# Side-chain replacements in an antibody Fv against a Polaribacter DUF4174 protein

The site on this DUF4174 domain-containing protein from Polaribacter mixes nonpolar side chains with acidic and basic ones across helix, strand and loop. A binder must cover the nonpolar surface without stripping water from charged groups that it cannot partner.

Target sequence: MVFIGQNIEKHQWKHRVLLIFTDDKNADDFKDQIKVLSKEKEGLVERKLGVYQFTKNDFRVDFNEVWTSSNSLHRKYVNINDSFKVLLLGLDGGVKLEQNKVLSLEKLFTIIDGMPMRRSELKRKN

Starting Fv: VH: QVQLQESGPGLVKPSQTLSLTCSFSGFSLSDESRAVGWIRQPSGKGLEWLAHIDYRDDKYYNPSLKSRLTISKDTSKNQVSLKITSVTAADTAVYFCARLPKAGYGIDSWGQGTLVTVSS VL: DIQMTQSTSSLSASVGDRVTITCRASQSIKFALNWYQQKPGKAVKLLIYWAEALQSGVPSRFSGSGSGTDYTLTISSLQQEDFATYFCQQGESLPITFGQGTKLEIK

The predicted pose of the binder on its target:
């Protein structure tokens, strides 16, 4: 059985990845994070950003309603005392941001749009 | 492990040229989107960015000192050098070499610094 | 040029205290605000990047916040080893500029 952690590696050089971890799907910070991202889905796609949402027991991809059982990535990235965490991985698979607070859309796009590979993408469109 | 080490003369007379060398390991400027630069701190005072140079040999200077500064690199030796011409007592400071990330990120690797005193 | 102002140059506190250090930019720096710790005889240490992200290996008692022009560094429970000078730095535009520093003295 292939866990989601192994599937994350398929994104290297194709997608940026935002990982969102929560202890509780009903937590205010988790709901706020999803609401913020949902407002600009086109902007996420244009920046080649995949979104993964995790609890200790399950995960979902992007904004799908269906959760799939898994706990491998939560254990890898989340300390026992963290109730909420966001990680941003670049195209090279490296961690570009790790924080325990809701990541605003403005901050997310500022960070992505400053990446070298993102600047090359913008030049090709112009 | 990233390490940066400064090398300098310790003492320089007024009006002379101050030459500094940074030797670094654990990364290279040939294949990375990073830069190496110089930051100084006069005794009991704040930090002042001087210059940096990136992997493409693009050079960036603090406008307040630009006419006196020259930065260069030797990629094969993992070294970056800074020259400051026409030094005065105001140039007395600890000089740090640092790896500067792309815009917006923090400076996560600093050398220990080297003291340069300008005195007759 | 973007000027960075730390209005408090020296601050005294006791072990266990909550300490807040402020930093103001002369114009918006869009979260590109970093915090550093400097101790005599040691390399400068990055604590916080992108206003609020904790650098790896930095104790969780350190936190950052702010946006636009106003930023803060908070130490939630001051420890003996936190005696140091703290600097903010903007990474939005050249020239790179630093605050003047806040020296934290432990009583």
């Amino acid at each position: 059985m292939v866990f989601i952690g192994q599937n994350i590696e398929k994104h290297q050089w194709k997608h940026r990845v935002l990982l969102i971890f929560t202890d509780d799907k009903n937590a205010d910070d988790f709901k706020d994070q999803i609401k913020v991202l949902s407002k600009e889905k086109e902007g996420l796609v244009e920046r080649k950003l995949g979104v993964y949402q995790f609890t200790k027991n399950d995960f979902r991809v992007d904004f799908n309603e269906v959760w799939t059982s898994s706990n491998s990535l939560h254990r890898k990235y989340v300390n026992i005392n963290d109730s909420f965490k966001v990680l941003l991985l670049g195209l090279d698979g490296g961690v570009k941001l790790e924080q325990n607070k809701v990541l605003s859309l403005e901050k997310l796009f500022t960070i992505i749009d400053g990446m070298p590979m993102r600047r090359s993408e913008l030049k090709r469109k112009n | 492990q990233v390490q940066l080490q400064e090398s300098g003369p310790g003492l320089v007379k007024p009006s002379q040229t101050l030459s500094l060398t940074c030797s670094f390991s654990g990364f290279s400027l040939s294949d990375e989107s990073r830069a190496v630069g110089w930051i100084r701190q006069p005794s009991g005072k704040g930090l002042e960015w001087l210059a940096h140079i990136d992997y493409r040999d693009d050079k960036y200077y603090n406008p307040s000192l630009k006419s006196r500064l020259t930065i260069s690199k030797d990629t094969s030796k993992n070294q970056v050098s800074l020259k400051i011409t026409s030094v005065t007592a105001a140039d007395t400071a600890v000089y740090f070499c640092a790896r500067l990330p792309k815009a917006g990120y923090g400076i996560d690797s600093w050398g220990q610094g080297t003291l340069v005193t300008v005195s007759s | 040029d973007i000027q960075m102002t730390q209005s408090t140059s020296s601050l005294s506190a006791s072990v266990g205290d909550r300490v807040t250090i402020t930093c103001r930019a002369s114009q918006s720096i869009k979260f590109a605000l970093n915090w550093y710790q400097q101790k005599p005889g040691k390399a400068v240490k990055l604590l916080i990047y992108w206003a609020e992200a904790l650098q790896s290996g930095v104790p969780s008692r350190f936190s950052g916040s702010g946006s636009g022009t106003d930023y803060t560094l908070t130490i939630s429970s001051l420890q003996q080893e936190d005696f140091a000078t703290y600097f903010c730095q903007q990474g939005e535009s050249l020239p790179i500029t630093f605050g003047q520093g806040t020296k934290l003295e432990i009583k």

All structures and outcomes here are computed, and none is measured in a laboratory. Numbering runs sequentially along each chain. Binder residues are marked VH or VL, and unmarked residues belong to the target. Each variant is compared with the parent sequence, the best design up to that point.

## 1. VH Ala103Gly and VL Trp50Thr

VH Ala103 lies in CDR-H3 and VL Trp50 in CDR-L2. Neither has assignable contacts, because the starting Fv cannot be placed reliably on the target. On this prediction, the two replacements would make binding weaker.

The variant is no easier to place, so contacts cannot explain the result. Both replacements remove nonpolar surface, which may contribute, and neither is kept.

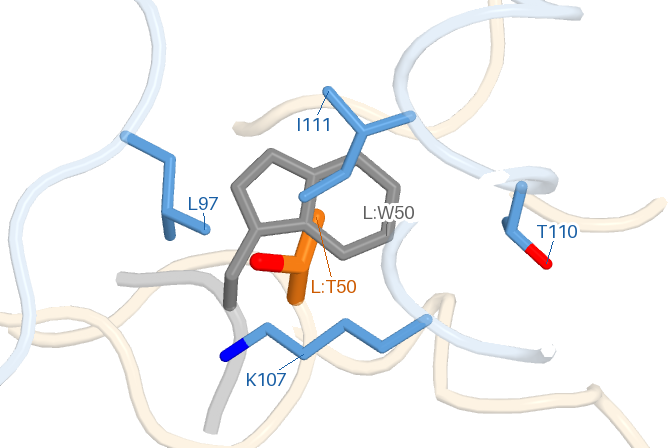
VL Trp50Thr, with the old side chain in gray, the new one in orange, and target Leu97, Lys107, Thr110 and Ile111 in blue. The close-ups each come from a single predicted structure, whose polar contacts are dashed; only those that persist from model to model count as bonds in the text.

## 2. VH Pro101Arg and VL Leu54Pro

A proline leaves CDR-H3 and another enters CDR-L2, again at positions with no known partners. This variant shows greatly improved predicted binding and becomes the parent sequence.

A defined complex emerges, in which VH Arg101 only grazes Lys96 and VL Pro54 only grazes Glu98. Such light contacts hardly explain the gain. Since proline restricts the backbone, either replacement may instead act through loop shape.

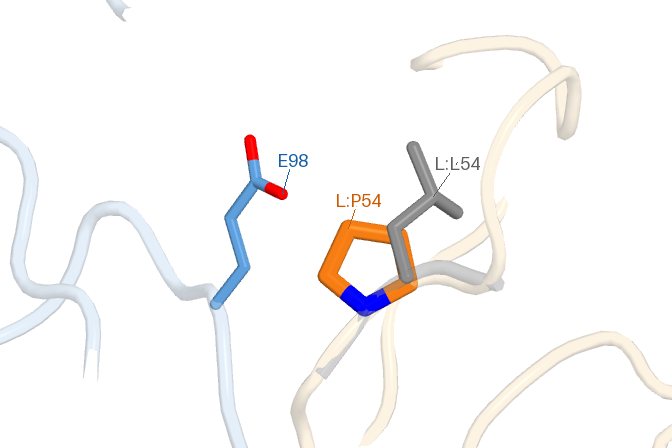
VL Leu54Pro with target Glu98.

## 3. VL Phe31Gln and VL Trp50Lys

VL Phe31 in CDR-L1 rests against Glu106 and Lys107. VL Trp50 covers Leu97, Thr110 and Ile111, and its backbone hydrogen-bonds to Lys107. Introducing glutamine and lysine sharply lowers the computed affinity, so the parent sequence stands.

No reliable binding geometry remains. Flexible polar side chains are probably poor substitutes for rings on this surface, and the new lysine may repel Lys107, although the two replacements cannot be judged separately.

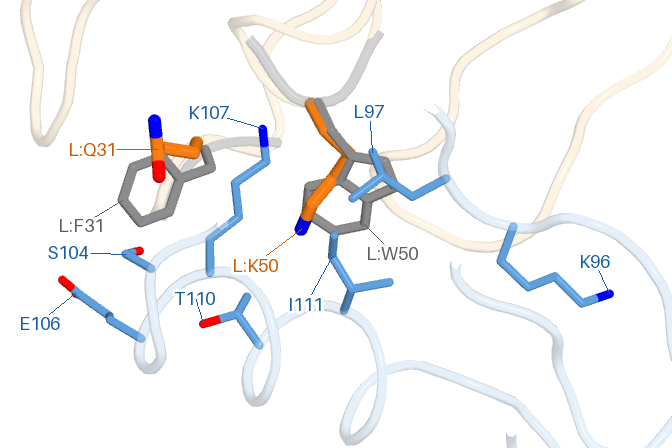
VL Trp50Lys and VL Phe31Gln laid onto the parent pose, with target Leu97, Glu106, Lys107, Thr110 and Ile111.

## 4. VH Glu32Val and VL Tyr49Arg

VH Glu32 in CDR-H1 contacts Trp13 and Met117. The framework residue VL Tyr49 lies against Leu97 and hydrogen-bonds to the Glu98 backbone. The modelled effect of the replacements is a large drop in affinity, and both are discarded.

The Fv's placement becomes uncertain. Arginine may be unable to reproduce tyrosine's combination of flat ring and fixed hydroxyl against the target strand, but the valine could also contribute.

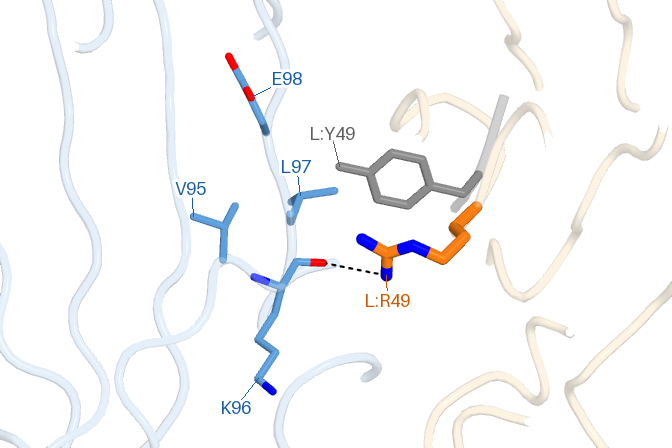
VL Tyr49Arg with target Val95, Lys96, Leu97 and Glu98.

## 5. VH Ala103Glu and VL Glu52Asp

VH Ala103 makes only marginal contact with Ile111, Gly114 and Met115, while VL Glu52 in CDR-L2 forms salt bridges with Lys101 and Lys107. With these replacements, predicted binding goes up, and both are carried forward.

VH Glu103 reaches Met115 and Pro116 and forms a salt bridge with Lys96, though it also approaches the like-charged Asp92. The shorter VL Asp52 keeps both salt bridges and rests against Lys101. Elsewhere, VH Arg101 gains a hydrogen bond to the Val95 backbone, and VH Ser33 loses one to Lys96. The added packing and charge pairing plausibly outweigh the costs, but neither replacement is tested alone.

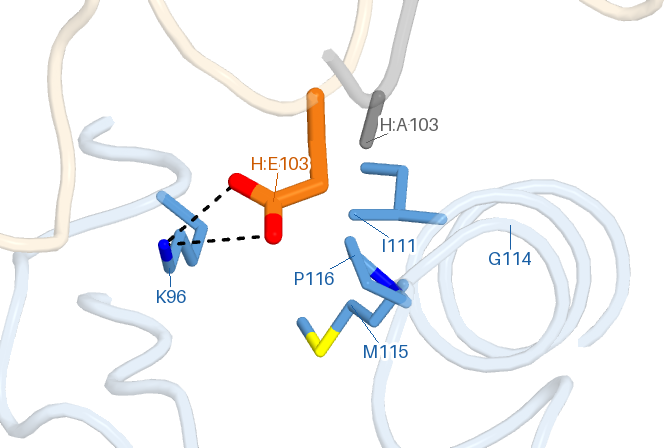
VH Ala103Glu with target Lys96, Ile111, Gly114, Met115 and Pro116.

## 6. VH Glu32Ser and VH Arg101Gly

In the parent sequence, VH Glu32 touches Trp13 and VH Arg101 bonds to the Val95 backbone. On this prediction, shortening both would make binding much weaker, and the variant is dropped.

Neither new residue keeps a consistent contact with the target, and VL Phe31 loses contact with Thr110. Besides removing interactions, the pair may loosen CDR-H3 through the flexibility of glycine.

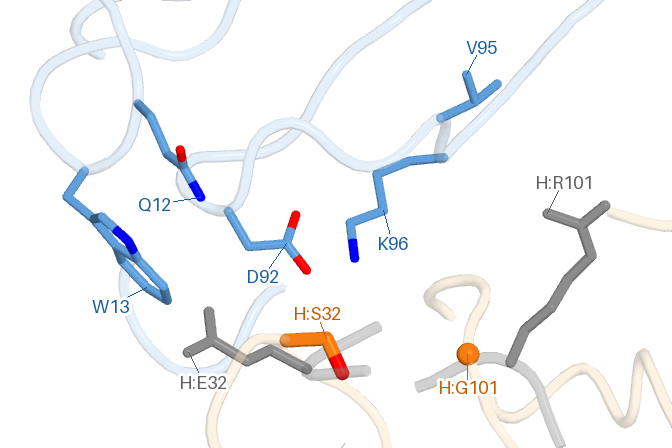
VH Glu32Ser and VH Arg101Gly with target Trp13, Asp92, Val95 and Lys96.

## 7. VH Lys102Arg and VL Ala53Phe

VH Lys102 in CDR-H3 forms a salt bridge with Asp92 and lies against Pro116, close to the positive Lys96. VL Ala53 in CDR-L2 skims Leu97, Glu98, Gln99 and Lys107. The variant shows greatly reduced binding in the model and is not retained.

The complex is too uncertain to assign new contacts. A phenyl ring may crowd a space that suits a methyl group, and the broader arginine may also fit poorly.

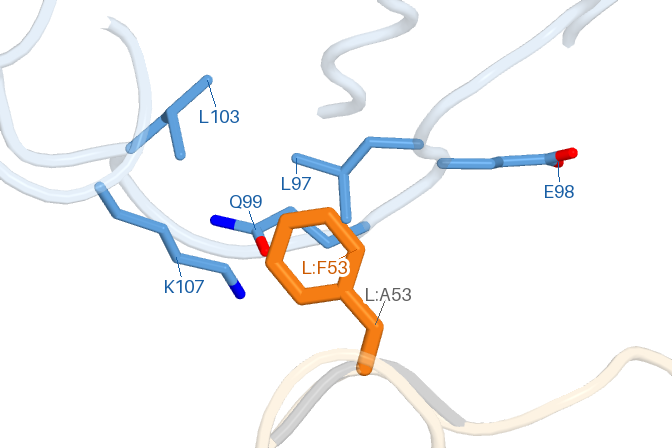
VL Ala53Phe laid onto the parent pose, with target Leu97, Glu98, Gln99, Leu103 and Lys107.

## 8. VH Arg101Gly and VH Lys102Arg

This pair alters the adjacent CDR-H3 residues that engage the Val95 backbone, Asp92 and Pro116. Introducing it greatly lowers the expected affinity, leaving the parent sequence unchanged.

VH Arg102 keeps the Asp92 salt bridge but shifts from Pro116 to Gly94 and Lys96, while VH Gly101 has no lasting contact. A new hydrogen bond from VH Ser33 to Asp92 does not compensate. Each replacement has now appeared in two unfavorable pairs, so either could be responsible.

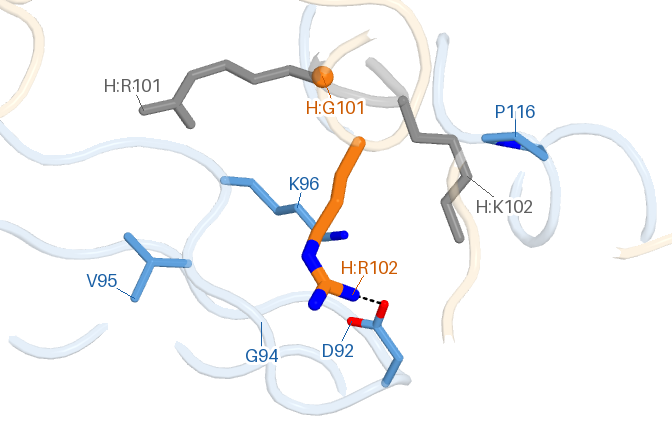
VH Lys102Arg and VH Arg101Gly with target Asp92, Gly94, Val95, Lys96 and Pro116.

## 9. VH Ser33Tyr and VH Tyr55Val

VH Ser33 in CDR-H1 scarcely reaches Asp92, Gly94 and Lys96, and VH Tyr55 in CDR-H2 has no consistent target partner. The computed effect of the pair is higher affinity, and this variant becomes the parent sequence.

VH Tyr33 hydrogen-bonds to the Leu91 backbone and fits against Asp92, Lys96, Met115, Pro116 and Met117. VH Glu32 regains contact with Met117 and VH Glu103 meets Gly114, although the VH Glu103 salt bridge and the VH Arg101 hydrogen bond are lost. VH Val55 still has no partner, so the ring spanning two target segments is the likelier source of the gain, though it is not tested alone.

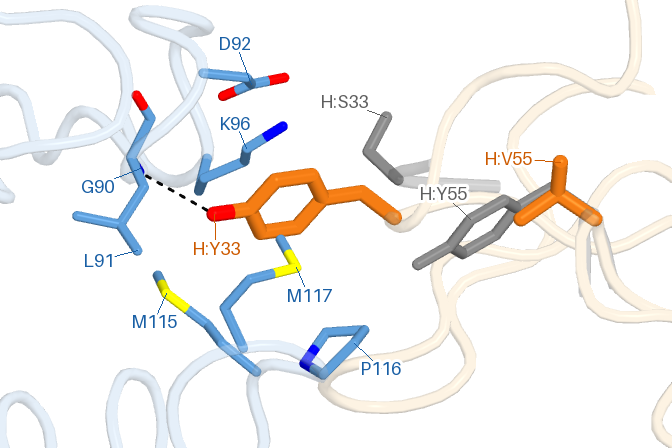
VH Ser33Tyr and VH Tyr55Val, with the old binder laid onto the new pose, near target Leu91, Asp92, Lys96, Met115, Pro116 and Met117.

## 10. VH Glu32Ser and VH Tyr33Ser

Serines replace VH Glu32, which touches Met117, and VH Tyr33, which links Leu91 with the stretch from Met115 to Met117. Predicted binding goes down, and neither replacement is kept.

VH Ser32 hydrogen-bonds to Asp92 and VH Glu103 recovers its Lys96 salt bridge, but VH Ser33 only brushes the target. VH Lys102 also leaves Pro116, and VL Trp50 leaves Thr110. The polar gains apparently do not repay the lost packing.

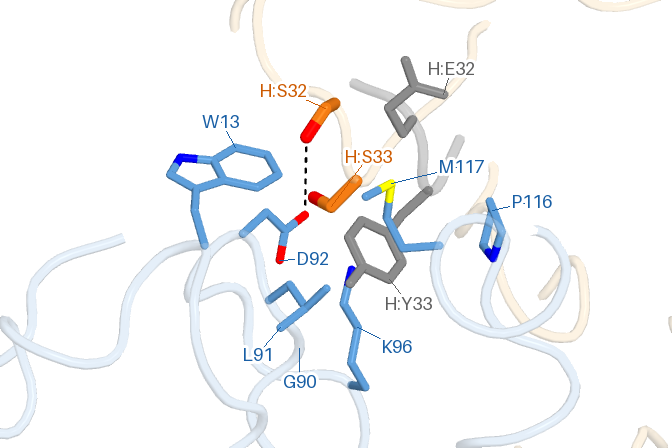
VH Tyr33Ser and VH Glu32Ser with target Trp13, Leu91, Asp92, Lys96, Pro116 and Met117.

## 11. VH Tyr33Ile and VH Val55Tyr

Isoleucine replaces the VH Tyr33 ring and its hydrogen bond to Leu91, while the unpartnered VH Val55 reverts to tyrosine. On this prediction, the pair would weaken binding, so the parent sequence stays.

The Fv docks differently, with VH Ile33 against Val95 and VH Tyr55 still unengaged. Together with the serine result, this suggests that VH position 33 benefits from tyrosine's reach and hydroxyl, which neither a small polar nor a branched nonpolar side chain reproduces.

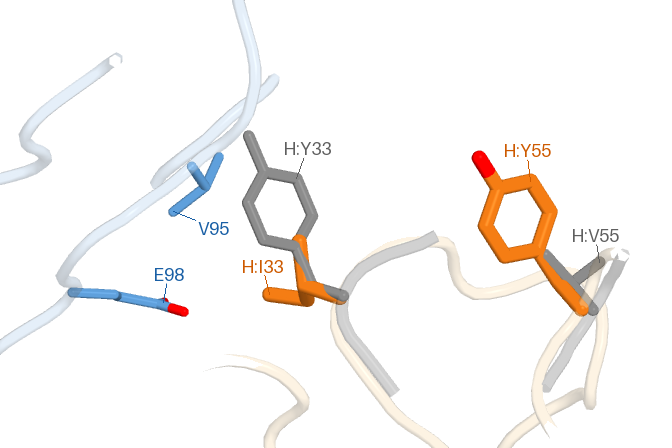
VH Tyr33Ile and VH Val55Tyr, with the old binder laid onto the new pose, near target Val95 and Glu98.

## 12. VL Tyr49Phe and VL Asp52Thr

VL Tyr49 contacts Leu97 and hydrogen-bonds to the Glu98 backbone, and VL Asp52 pairs with Lys107. The variant shows greatly reduced predicted binding and is set aside.

No dependable complex results. Phenylalanine keeps the ring but lacks the hydroxyl, and threonine lacks the charge, so the loss of either polar interaction could account for the decline.

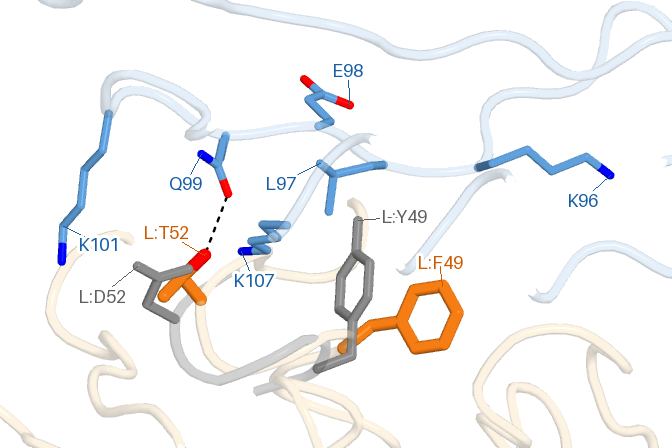
VL Asp52Thr and VL Tyr49Phe with target Leu97, Glu98, Lys101 and Lys107.

## 13. VL Phe31Asp and VL Asp52Gln

VL Phe31 lies over Glu106 and Lys107, and VL Asp52 forms a salt bridge with that same lysine. Introducing these replacements sharply lowers the modelled affinity, and both are discarded.

The Fv moves to another arrangement, where VL Asp31 has no stable partner and VL Gln52 just reaches Lys35. In the parent geometry, the new acid would probably be repelled by Glu106, and the neutral amide could not keep the salt bridge.

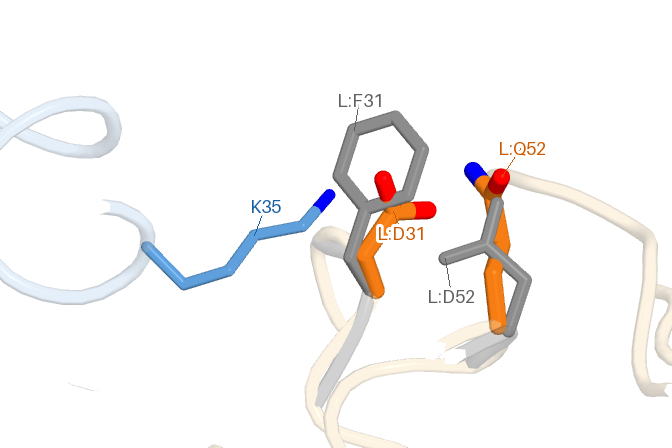
VL Phe31Asp and VL Asp52Gln, with the old binder laid onto the new pose, near target Lys35.

## 14. VL Lys30Arg and VL Asp52Ser

VL Lys30 in CDR-L1 rests on Thr110, one helical turn from the lysine paired with VL Asp52. The predicted effect of the replacements is a large fall in affinity, and the parent sequence is retained.

The variant cannot be placed with confidence. All three variants that neutralize VL position 52 fare far worse, which points to a need for its charge, although each carries a second replacement.

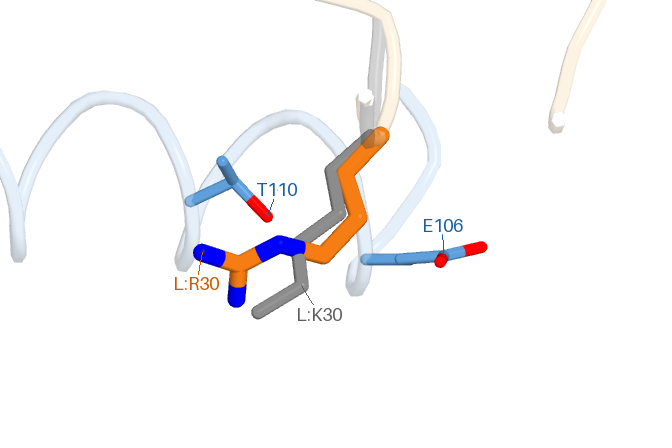
VL Lys30Arg laid onto the parent pose, with target Glu106 and Thr110.

## The resulting design and what the predictions favor

Variant 9 is the best overall, with far stronger predicted binding than the start. It carries Ser33Tyr, Tyr55Val, Pro101Arg and Ala103Glu in VH, and Glu52Asp and Leu54Pro in VL. Its interface is modelled with confidence.

Final Fv: VH: QVQLQESGPGLVKPSQTLSLTCSFSGFSLSDEYRAVGWIRQPSGKGLEWLAHIDVRDDKYYNPSLKSRLTISKDTSKNQVSLKITSVTAADTAVYFCARLRKEGYGIDSWGQGTLVTVSS VL: DIQMTQSTSSLSASVGDRVTITCRASQSIKFALNWYQQKPGKAVKLLIYWADAPQSGVPSRFSGSGSGTDYTLTISSLQQEDFATYFCQQGESLPITFGQGTKLEIK

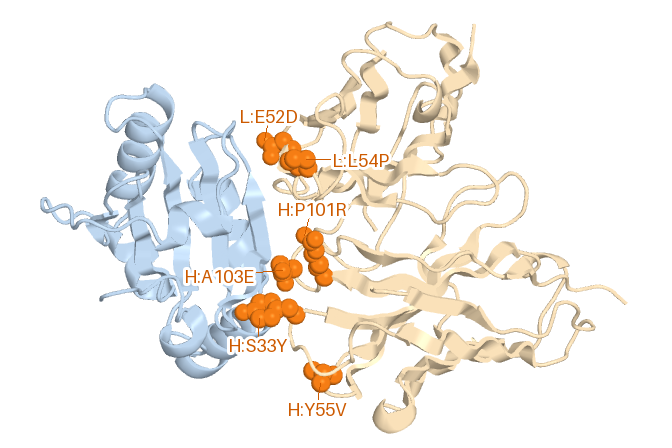
The whole final complex, with the target in pale blue, the binder in pale orange and side chains that differ from the start as orange spheres.

In VL, the predictions favor aromatic side chains against the target's strand and helix: VL Phe31 over Glu106 and Lys107, VL Trp50 over Leu97, Thr110 and Ile111, and VL Tyr49 with a hydroxyl for the Glu98 backbone. They also favor an acid at VL position 52 facing Lys107.

In VH, they favor tyrosine at position 33, joined by VH Glu32, Lys102 and Glu103 in covering the target from Gly114 to Met117. Designs with VH Arg101 rank above those with proline or glycine there, perhaps because of loop shape.

Because every replacement comes in a pair, these preferences are inferences. With that limit, the predictions disfavor removing interface rings, neutralizing VL position 52, adding bulk at VL position 53, and placing glycine at VH positions 101 or 103 or arginine at VH position 102.